# Editing a nanobody against a Bacteroidota carrier domain-containing protein

The target is a carrier domain-containing protein from Bacteroidota, possibly a single domain of it.

Target sequence: MQHRKRIAIYRALRKLGVPRDEITLASKFNKDLHFDEKDWICLLFLVESRLNISIDDAEIHPSDSIRDFVQLIEMGSQQKSFKS

Starting nanobody, numbered sequentially along the chain: QVQLQESGGGLVQAGGSLRLSCAASGGTSSIVIMGWFRQAPGKEREFVAASLSFVDDTYYADSVRGRFTISRDNAKNTVYLEMNSLKPEDTAVYYCAAYTTNSRSLKGEERFNFWGQGTQVTVSS

The predicted pose of the binder on its target:
């Protein structure tokens, strides 16, 4: 469960062009990874579709770290994102 | 405001092919993801395929993977859905949808904040 979710997050970040060495738990999406609004939208979509879950935008922000995102996904997001 | 117009629906025999088009206008620079959804009579609307604007990647529902291809022509602000090996269960109204930087939705398909009117696809056996 935890391993599969972390792989999905890792693969989404790599798809968005984040270098392997910048994917660390301490990395912040805005400050360290320089995500803009389009990067953020695509990250949420890629993770939601890959894991078939729904992420609540109110519980995560681009100012947060990869650690915060991983914790949210591992602890809170259990609902299907798409109906098929 | 983004406006989406589908075309290309129709009647086709099982095993046949059809190509849907969705032309976007108005505020198109805000579009991050364009995709296709479908709704068969008496069923809930379901995701079909999506094209992400800046990572040159696509996603497909398992039921259409290998048979449908989504593509994009950025010069025309148009996304296409090429549907091959069509089956009667593909019969539905197909909707084009856009996820934009101004979306206020928080979950799944609700994040797609602009929708076309739909185009009917009927696959006869």
């Amino acid at each position: 469960m935890q391993h599969r979710k972390r792989i999905a997050i890792y693969r989404a970040l790599r798809k968005l062009g984040v270098p392997r060495d910048e994917i660390t738990l301490a990395s912040k999406f805005n400050k360290d990874l320089h995500f803009d609004e389009k990067d953020w939208i695509c990250l949420l979509f890629l993770v939601e579709s890959r894991l078939n879950i729904s992420i609540d935008d109110a519980e995560i922000h681009p100012s947060d770290s990869i650690r915060d995102f991983v914790q949210l996904i591992e602890m809170g997001s259990q609902q299907k994102s798409f109906k098929s | 405001q983004v406006q989406l117009q589908e075309s290309g629906g129709g009647l086709v025999q099982a095993g046949g092919s059809l190509r849907l088009s969705c032309a976007a206008s108005g505020g198109t620079s805000s579009i991050v993801i364009m995709g296709w959804f479908r709704q068969a009579p008496g069923k809930e609307r379901e995701f079909v395929a999506a094209s992400l604007s800046f990572v040159d990647d696509t996603y497909y529902a398992d039921s259409v993977r290998g048979r449908f291809t989504i593509s994009r022509d950025n010069a025309k602000n148009t996304v296409y859905l090429e549907m091959n090996s069509l089956k009667p269960e593909d019969t539905a109204v197909y909707y084009c949808a856009a996820y934009t930087t101004n979306s206020r939705s928080l979950k799944g398909e609700e994040r797609f904040n602009f929708w076309g009117q739909g185009t009917q696809v009927t696959v006869s056996s």

All structures and binding outcomes here are computed predictions, and none has been measured.

## Mutant 1

The edit is leucine 106 to glycine, in the binder's CDR3, where leucine only grazes the target's Ile55 and Asp57. It is predicted to favor binding, and the mutant becomes the current lead.

Gly106 hydrogen-bonds through its backbone to the backbone and side chain of target Asp57. Binder Ser105 also bonds to that aspartate and Asn102 to target Glu37, though binder Arg111 loses its salt bridge to Asp57. Removing the side chain probably lets the loop settle closer.

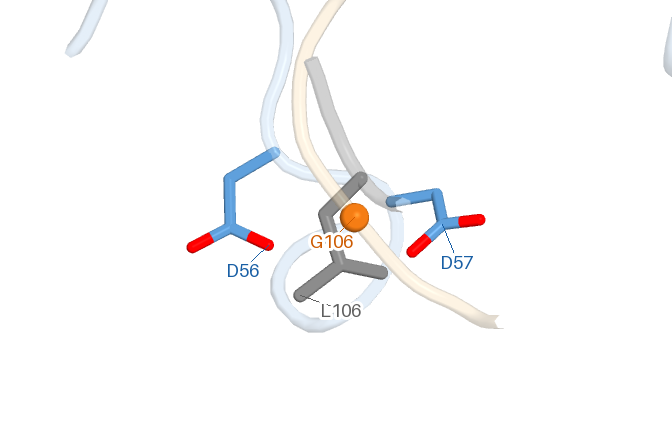
Leucine 106 to glycine near target Asp56 and Asp57, with the old side chain gray, the new one orange and target residues blue. Here and below, any dashes link polar atoms that lie close in one sampled model; the text follows the consensus of the predictions, so the two can differ.

## Mutant 2

Next door, lysine 107, which rests against target Asp56, changes to serine. The predicted effect on affinity is detrimental, so the current lead stays.

Serine touches target Ser54 instead. A long, positive side chain may suit the acidic Asp56 better in this setting.

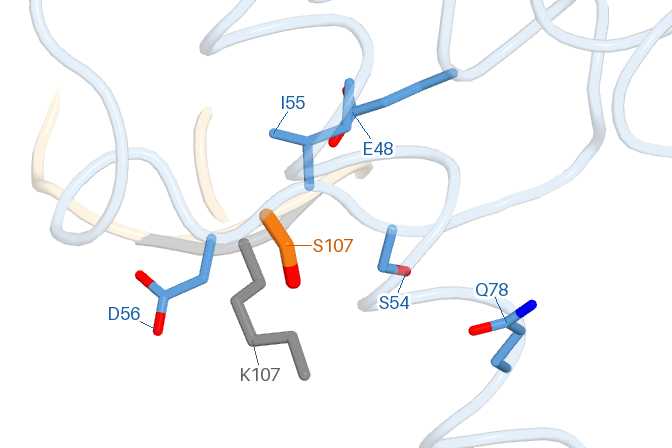
Lysine 107 to serine near target Ser54, Ile55 and Asp56.

## Mutant 3

This mutant combines tyrosine 59 to glycine in CDR2 with glycine 106 to aspartate. The tyrosine lies against target Phe45 and Ser49, while the glycine bonds to target Asp57. Computed affinity worsens, and both edits are dropped.

The binder shifts, Gly59 scarcely reaches the target, and Asp106 makes no lasting contact. Losing an aromatic ring and placing an acid near another acid could each be costly.

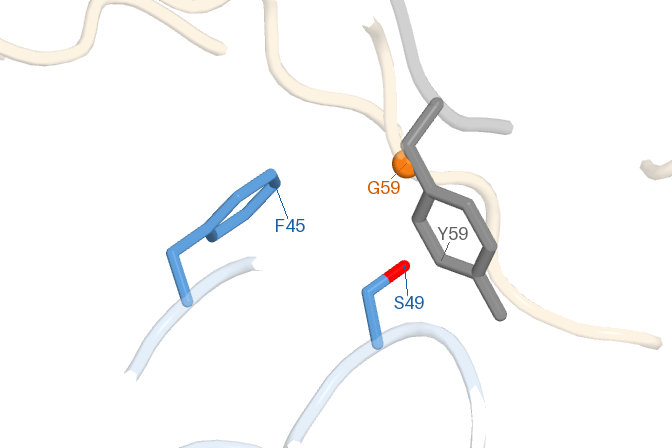
Tyrosine 59 to glycine near target Phe45 and Ser49.

## Mutant 4

Isoleucine 33 to valine, in CDR1, accompanies lysine 107 to serine. The isoleucine contacts target Ile41 and Phe45, and the lysine target Asp56. Modelled binding is weaker than in the current lead, which stands.

Val33 keeps Phe45 but loses Ile41, and Ser107 again moves to Ser54. Since the serine alone was unfavorable, valine's share is unclear.

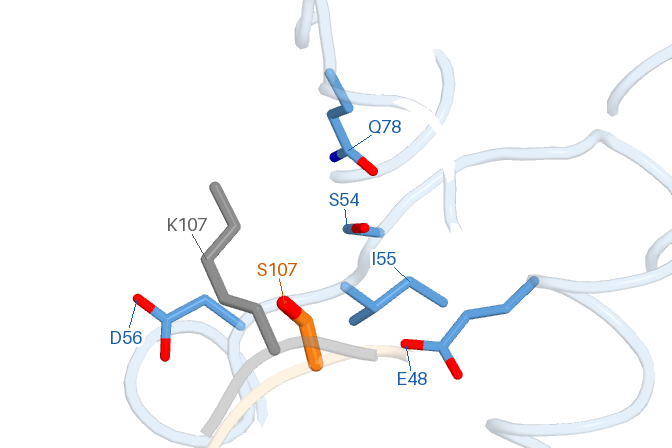
Lysine 107 to serine near target Glu48, Ser54 and Asp56.

## Mutant 5

In CDR2, leucine 52 becomes glutamate and tyrosine 59 becomes asparagine. Both original residues touch target Phe45, with leucine also reaching Leu46 and tyrosine Ser49. The pair is expected to weaken binding greatly and is discarded.

No reliable bound arrangement emerges. Charged or small polar groups plausibly cover this hydrophobic patch poorly, but neither edit can be singled out.

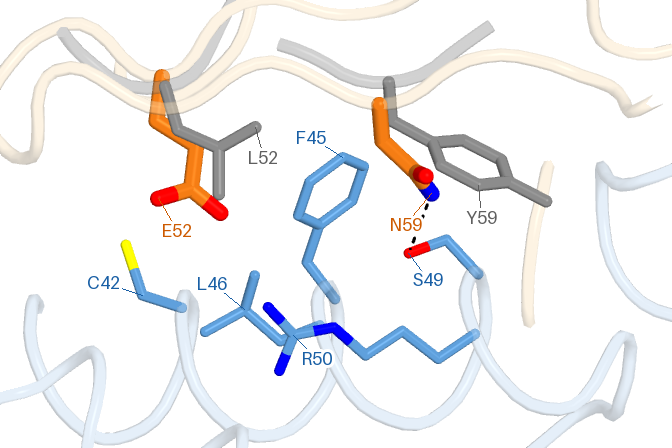
Leucine 52 to glutamate and tyrosine 59 to asparagine near target Phe45, Leu46 and Ser49.

## Mutant 6

Serine 103, a CDR3 residue that brushes target Glu37, changes to isoleucine. This is predicted to be strongly unfavorable and is not kept.

The binder can no longer be placed with confidence. Serine's slight contact does not explain this, though a branched side chain might disturb the loop.

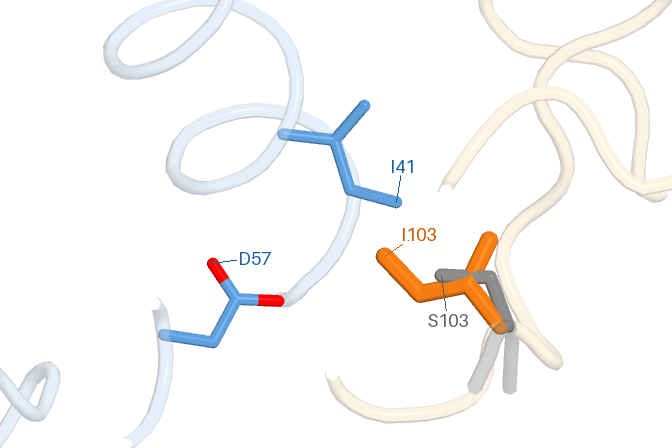
Serine 103 to isoleucine near target Ile41 and Asp57.

## Mutant 7

Threonine 100, in marginal contact with target Ile41 from CDR3, becomes valine. The computed effect on affinity is severely detrimental, and threonine stays.

Again the complex is uncertain. Valine has nearly threonine's shape but lacks its hydroxyl, which may help organize the loop itself.

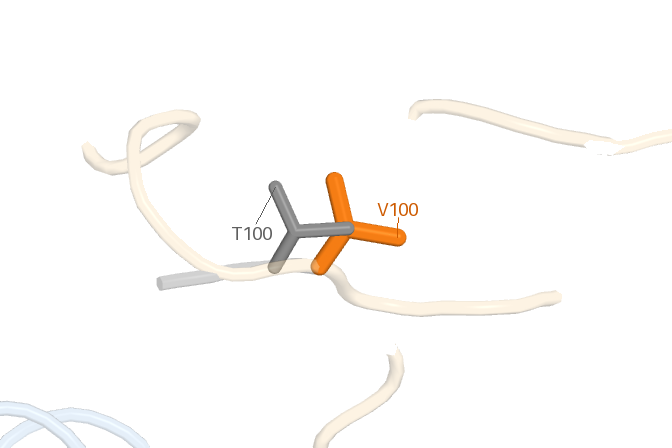
Threonine 100 to valine, with no target residue near enough to draw.

## Mutant 8

Glycine 106, whose backbone bonds to target Asp57, changes to isoleucine. Predicted affinity falls, so glycine remains.

There is no dependable model of the contacts. As with the original leucine, a side chain here probably obstructs the backbone's approach.

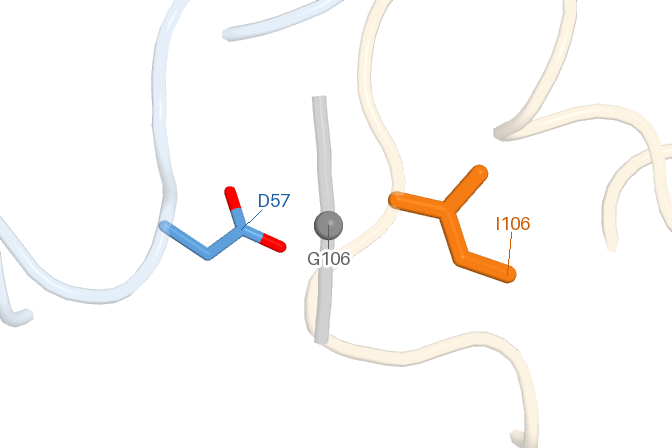
Glycine 106 to isoleucine near target Asp57.

## Mutant 9

Tyrosine 99, which lies against target Ile41 from CDR3, becomes glutamine. Modelled binding is far stronger, making this mutant the current lead.

Glutamine still touches Ile41, while binder Phe47 and Phe112 lose contact with target Phe45. The contacts do not explain the gain. A slimmer, more flexible side chain may simply fit better.

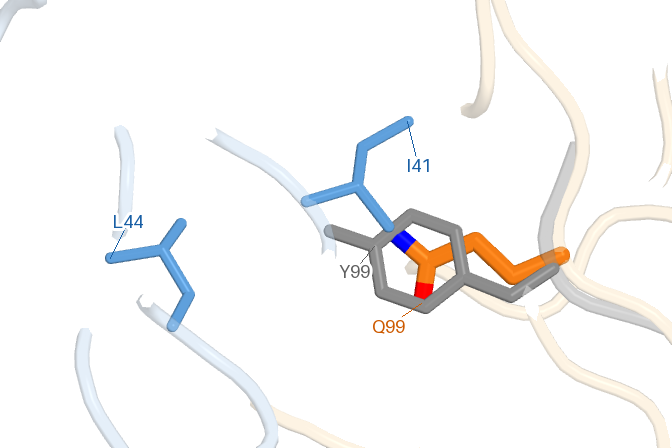
Tyrosine 99 to glutamine near target Ile41 and Leu44.

## Mutant 10

Glycine 108 in CDR3, whose backbone hydrogen-bonds to target Glu48, changes to lysine. This is expected to leave binding about as it is, and the current lead is retained.

Lysine lies along target Phe45 and Glu48 and bonds to Ser49. The backbone bond disappears, however, as does binder Phe47's contact with target Phe82, so gains and losses may cancel.

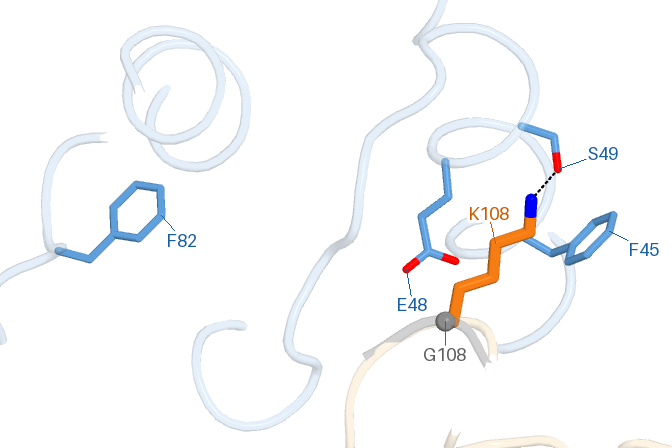
Glycine 108 to lysine near target Phe45, Glu48, Ser49 and Phe82.

## Mutant 11

The edit is arginine 111 to isoleucine in CDR3. On the target, arginine touches Leu44 and Asp57, forms a salt bridge with Glu48 and bonds to the Ile55 backbone. The change is predicted to be highly unfavorable and is rejected.

The binder finds no convincing placement. Isoleucine has neither the reach nor the charged tip for these interactions, suggesting that arginine anchors the loop.

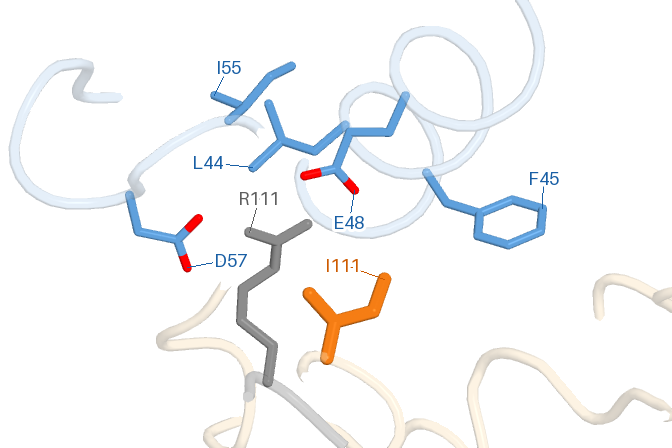
Arginine 111 to isoleucine near target Leu44, Glu48, Ile55 and Asp57.

## Mutant 12

Serine 103 to aspartate is paired with glycine 106 to tyrosine. The serine skims target Glu37 and Ile41, and the glycine bonds to target Asp57. The predicted effect is very detrimental, and neither edit survives.

Asp103 has no stable contact, while Tyr106 and binder Ser105 do not bond to Asp57. Crowding at 106 fits earlier mutants, but extra negative charge at 103 could contribute.

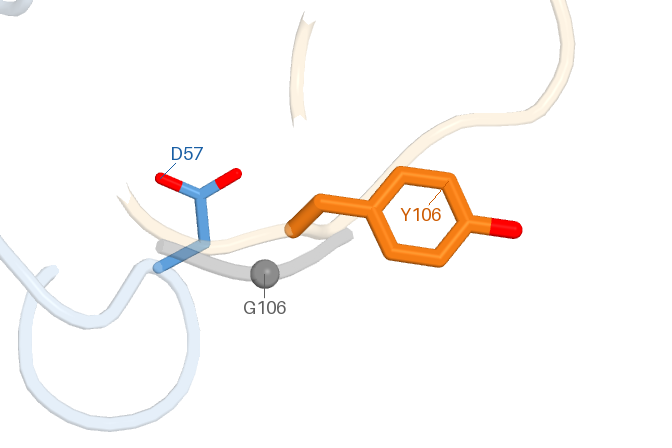
Glycine 106 to tyrosine near target Asp57.

## Mutant 13

Leucine 52 becomes tyrosine, and glutamate 109 in CDR3 becomes glutamine. The leucine sits against target Cys42, Phe45 and Leu46, whereas the glutamate just reaches target Phe82. Computed affinity improves, and both edits enter the current lead.

Tyr52 keeps the hydrophobic contacts and adds a hydrogen bond to the Leu46 backbone. Gln109 has no persistent contact in this model. The tyrosine offers the more visible explanation, but removing a negative charge may also help.

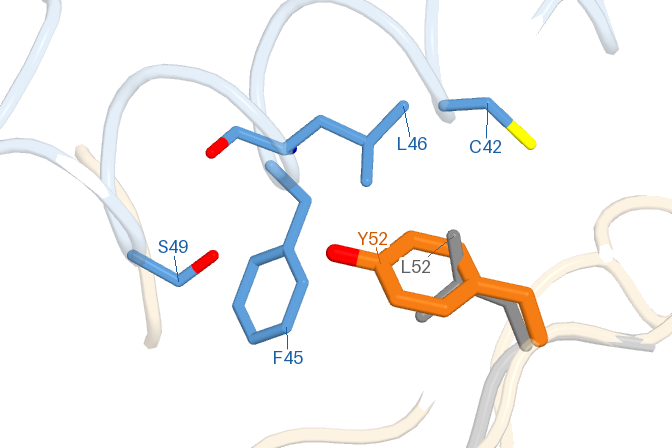
Leucine 52 to tyrosine near target Cys42, Phe45, Leu46 and Ser49.

## Mutant 14

Glycine 106, still bonded to target Asp57, changes to lysine. Modelled binding is much weaker than in the current lead, so glycine is kept.

Lysine only skirts target Ile55, Asp56 and Asp57, and the backbone bonds vanish. Even beside acidic residues, positive charge apparently cannot replace a close backbone fit.

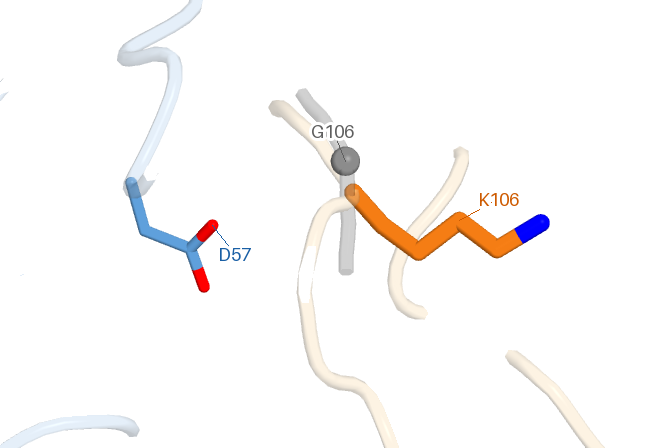
Glycine 106 to lysine near target Asp57.

## Mutant 15

Serine 103 to phenylalanine comes with lysine 107 to arginine. The serine lightly touches target Glu37, and the lysine lies along target Ser54, Ile55 and Asp56. These edits are expected to weaken binding and are set aside.

Arg107 forms a salt bridge with Asp56 but approaches the like-charged target Lys80. Phe103 makes little contact, and binder Asn102 loses its bond to Glu37. Repulsion, loop distortion or both could be responsible.

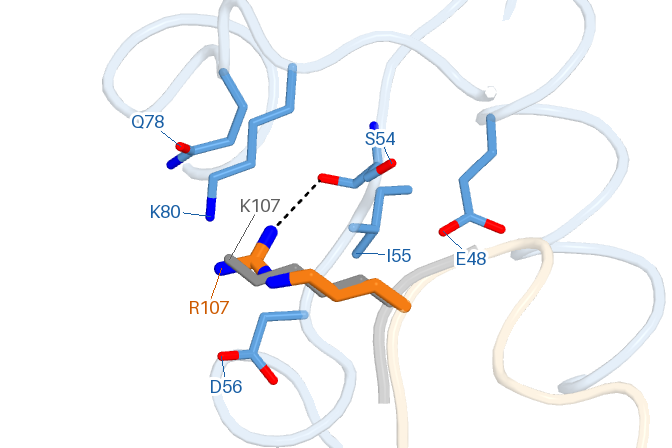
Lysine 107 to arginine near target Ser54, Asp56 and Lys80.

## Mutant 16

Valine 55 to isoleucine, in CDR2, joins lysine 107 to serine. On the target, the valine touches Lys15 and Cys42, and the lysine Ser54, Ile55 and Asp56. The pair is predicted to be favorable and gives the new current lead.

The binder's new isoleucine reaches target Leu16 and Leu46, plausibly a better hydrophobic fit. Ser107 now keeps all of lysine's partners, unlike in mutants 2 and 4. Because the surrounding design has changed too, neither edit earns sole credit.

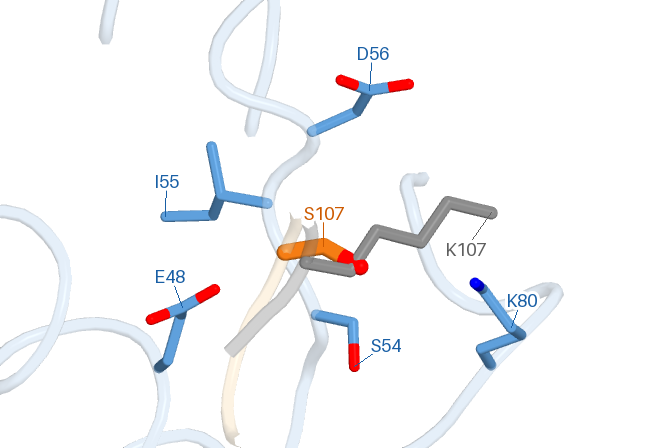
Lysine 107 to serine near target Ser54, Ile55, Asp56 and Lys80.

## Mutant 17

Serine 29, a CDR1 residue without regular target contact, becomes phenylalanine. Essentially no effect on affinity is expected, and serine stays.

The ring finds no steady partner either, probably because this position lies outside the interface.

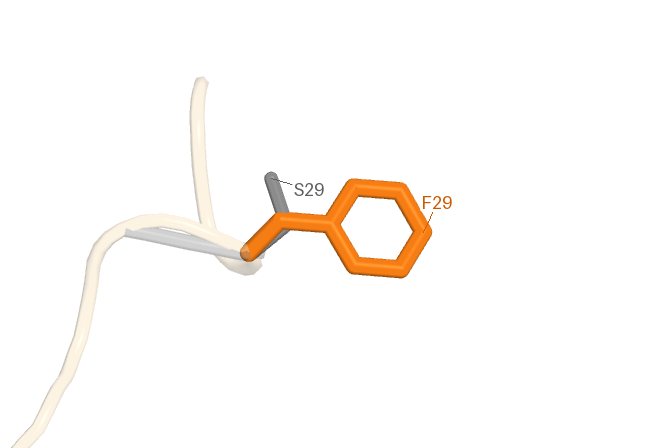
Serine 29 to phenylalanine, with no target residue within drawing range.

## Mutant 18

The binder's own aspartate 57, in CDR2, changes to valine. It touches target Lys15 and forms a salt bridge with target Arg50. Predicted affinity drops sharply, and the edit is discarded.

Valine hardly meets target Lys15 and Leu46. The salt bridge is gone, and binder Tyr52 and Ile55 lose their hydrogen bond and contact, respectively, with Leu46. The acid likely both complements this basic patch and steadies CDR2.

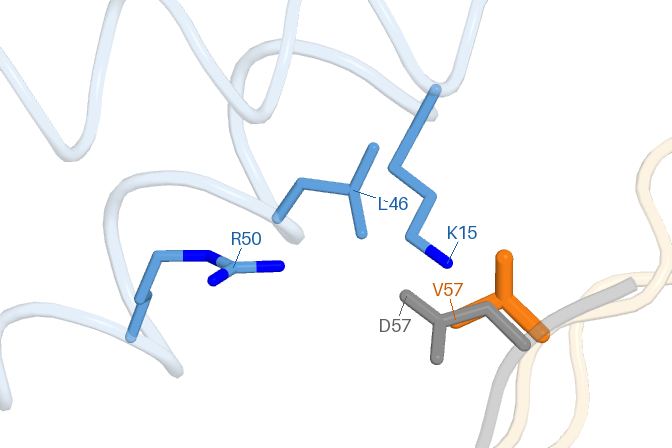
Binder aspartate 57 to valine near target Lys15, Leu46 and Arg50.

## Mutant 19

Phenylalanine 54, which rests on target Lys38 from CDR2, becomes valine. Modelled binding is weaker, and the current lead holds.

Valine still touches Lys38, but despite some new contacts elsewhere, binder Tyr52 loses its bond to target Leu46 and binder Asp57 its salt bridge to target Arg50. The larger ring may help position the loop.

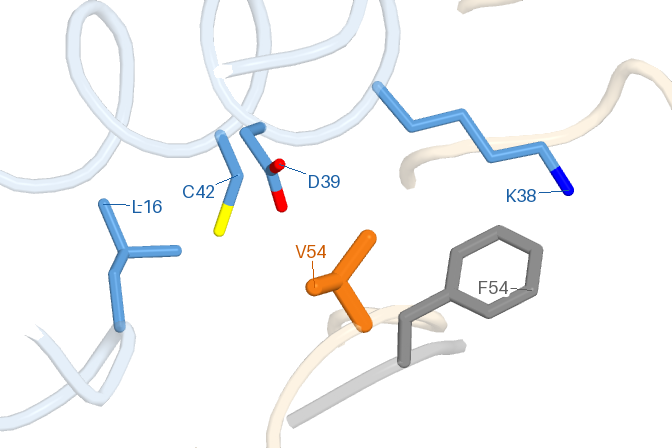
Phenylalanine 54 to valine near target Leu16, Lys38, Asp39 and Cys42.

## What this target wants from a binder

The best design is mutant 16, with a confidently modelled interface and far better predicted binding than the start. It carries Tyr52, Ile55, Gln99, Gly106, Ser107 and Gln109.

Final sequence: QVQLQESGGGLVQAGGSLRLSCAASGGTSSIVIMGWFRQAPGKEREFVAASYSFIDDTYYADSVRGRFTISRDNAKNTVYLEMNSLKPEDTAVYYCAAQTTNSRSGSGQERFNFWGQGTQVTVSS

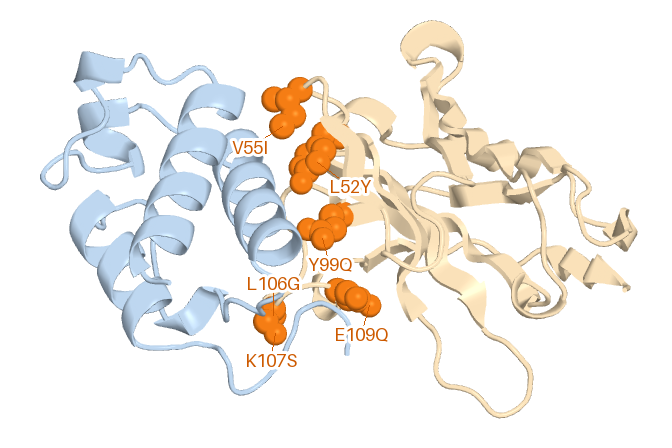
The final complex, with the target pale blue, the binder pale orange and side chains that differ from the start as orange spheres.

The predictions favor hydrophobic and aromatic cover over the target's Ile41, Cys42, Phe45 and Leu46. Binder Val32, Ile33, Phe47, Ala50, Tyr52, Ile55 and Phe112 supply it, with Tyr52 adding a hydrogen bond. Alongside, binder Phe54 meets target Lys38, and Tyr59 meets target Ser49 and Phe82.

Around this patch, they favor matched charges: an acid at binder position 57 for target Arg50, and arginine at 111 for target Glu48. In CDR3 they prefer glycine at 106, leaving the backbone free to bond to target Asp57, and glutamine over tyrosine at 99, for reasons the contacts leave open.

They argue against larger residues at 106, hydrophobic replacements at 57 or 111, and shrinking Phe54 or stripping the cover from 52 and 59 together. Binder Thr100 and Ser103 also appear best left alone, although they contact the target so little.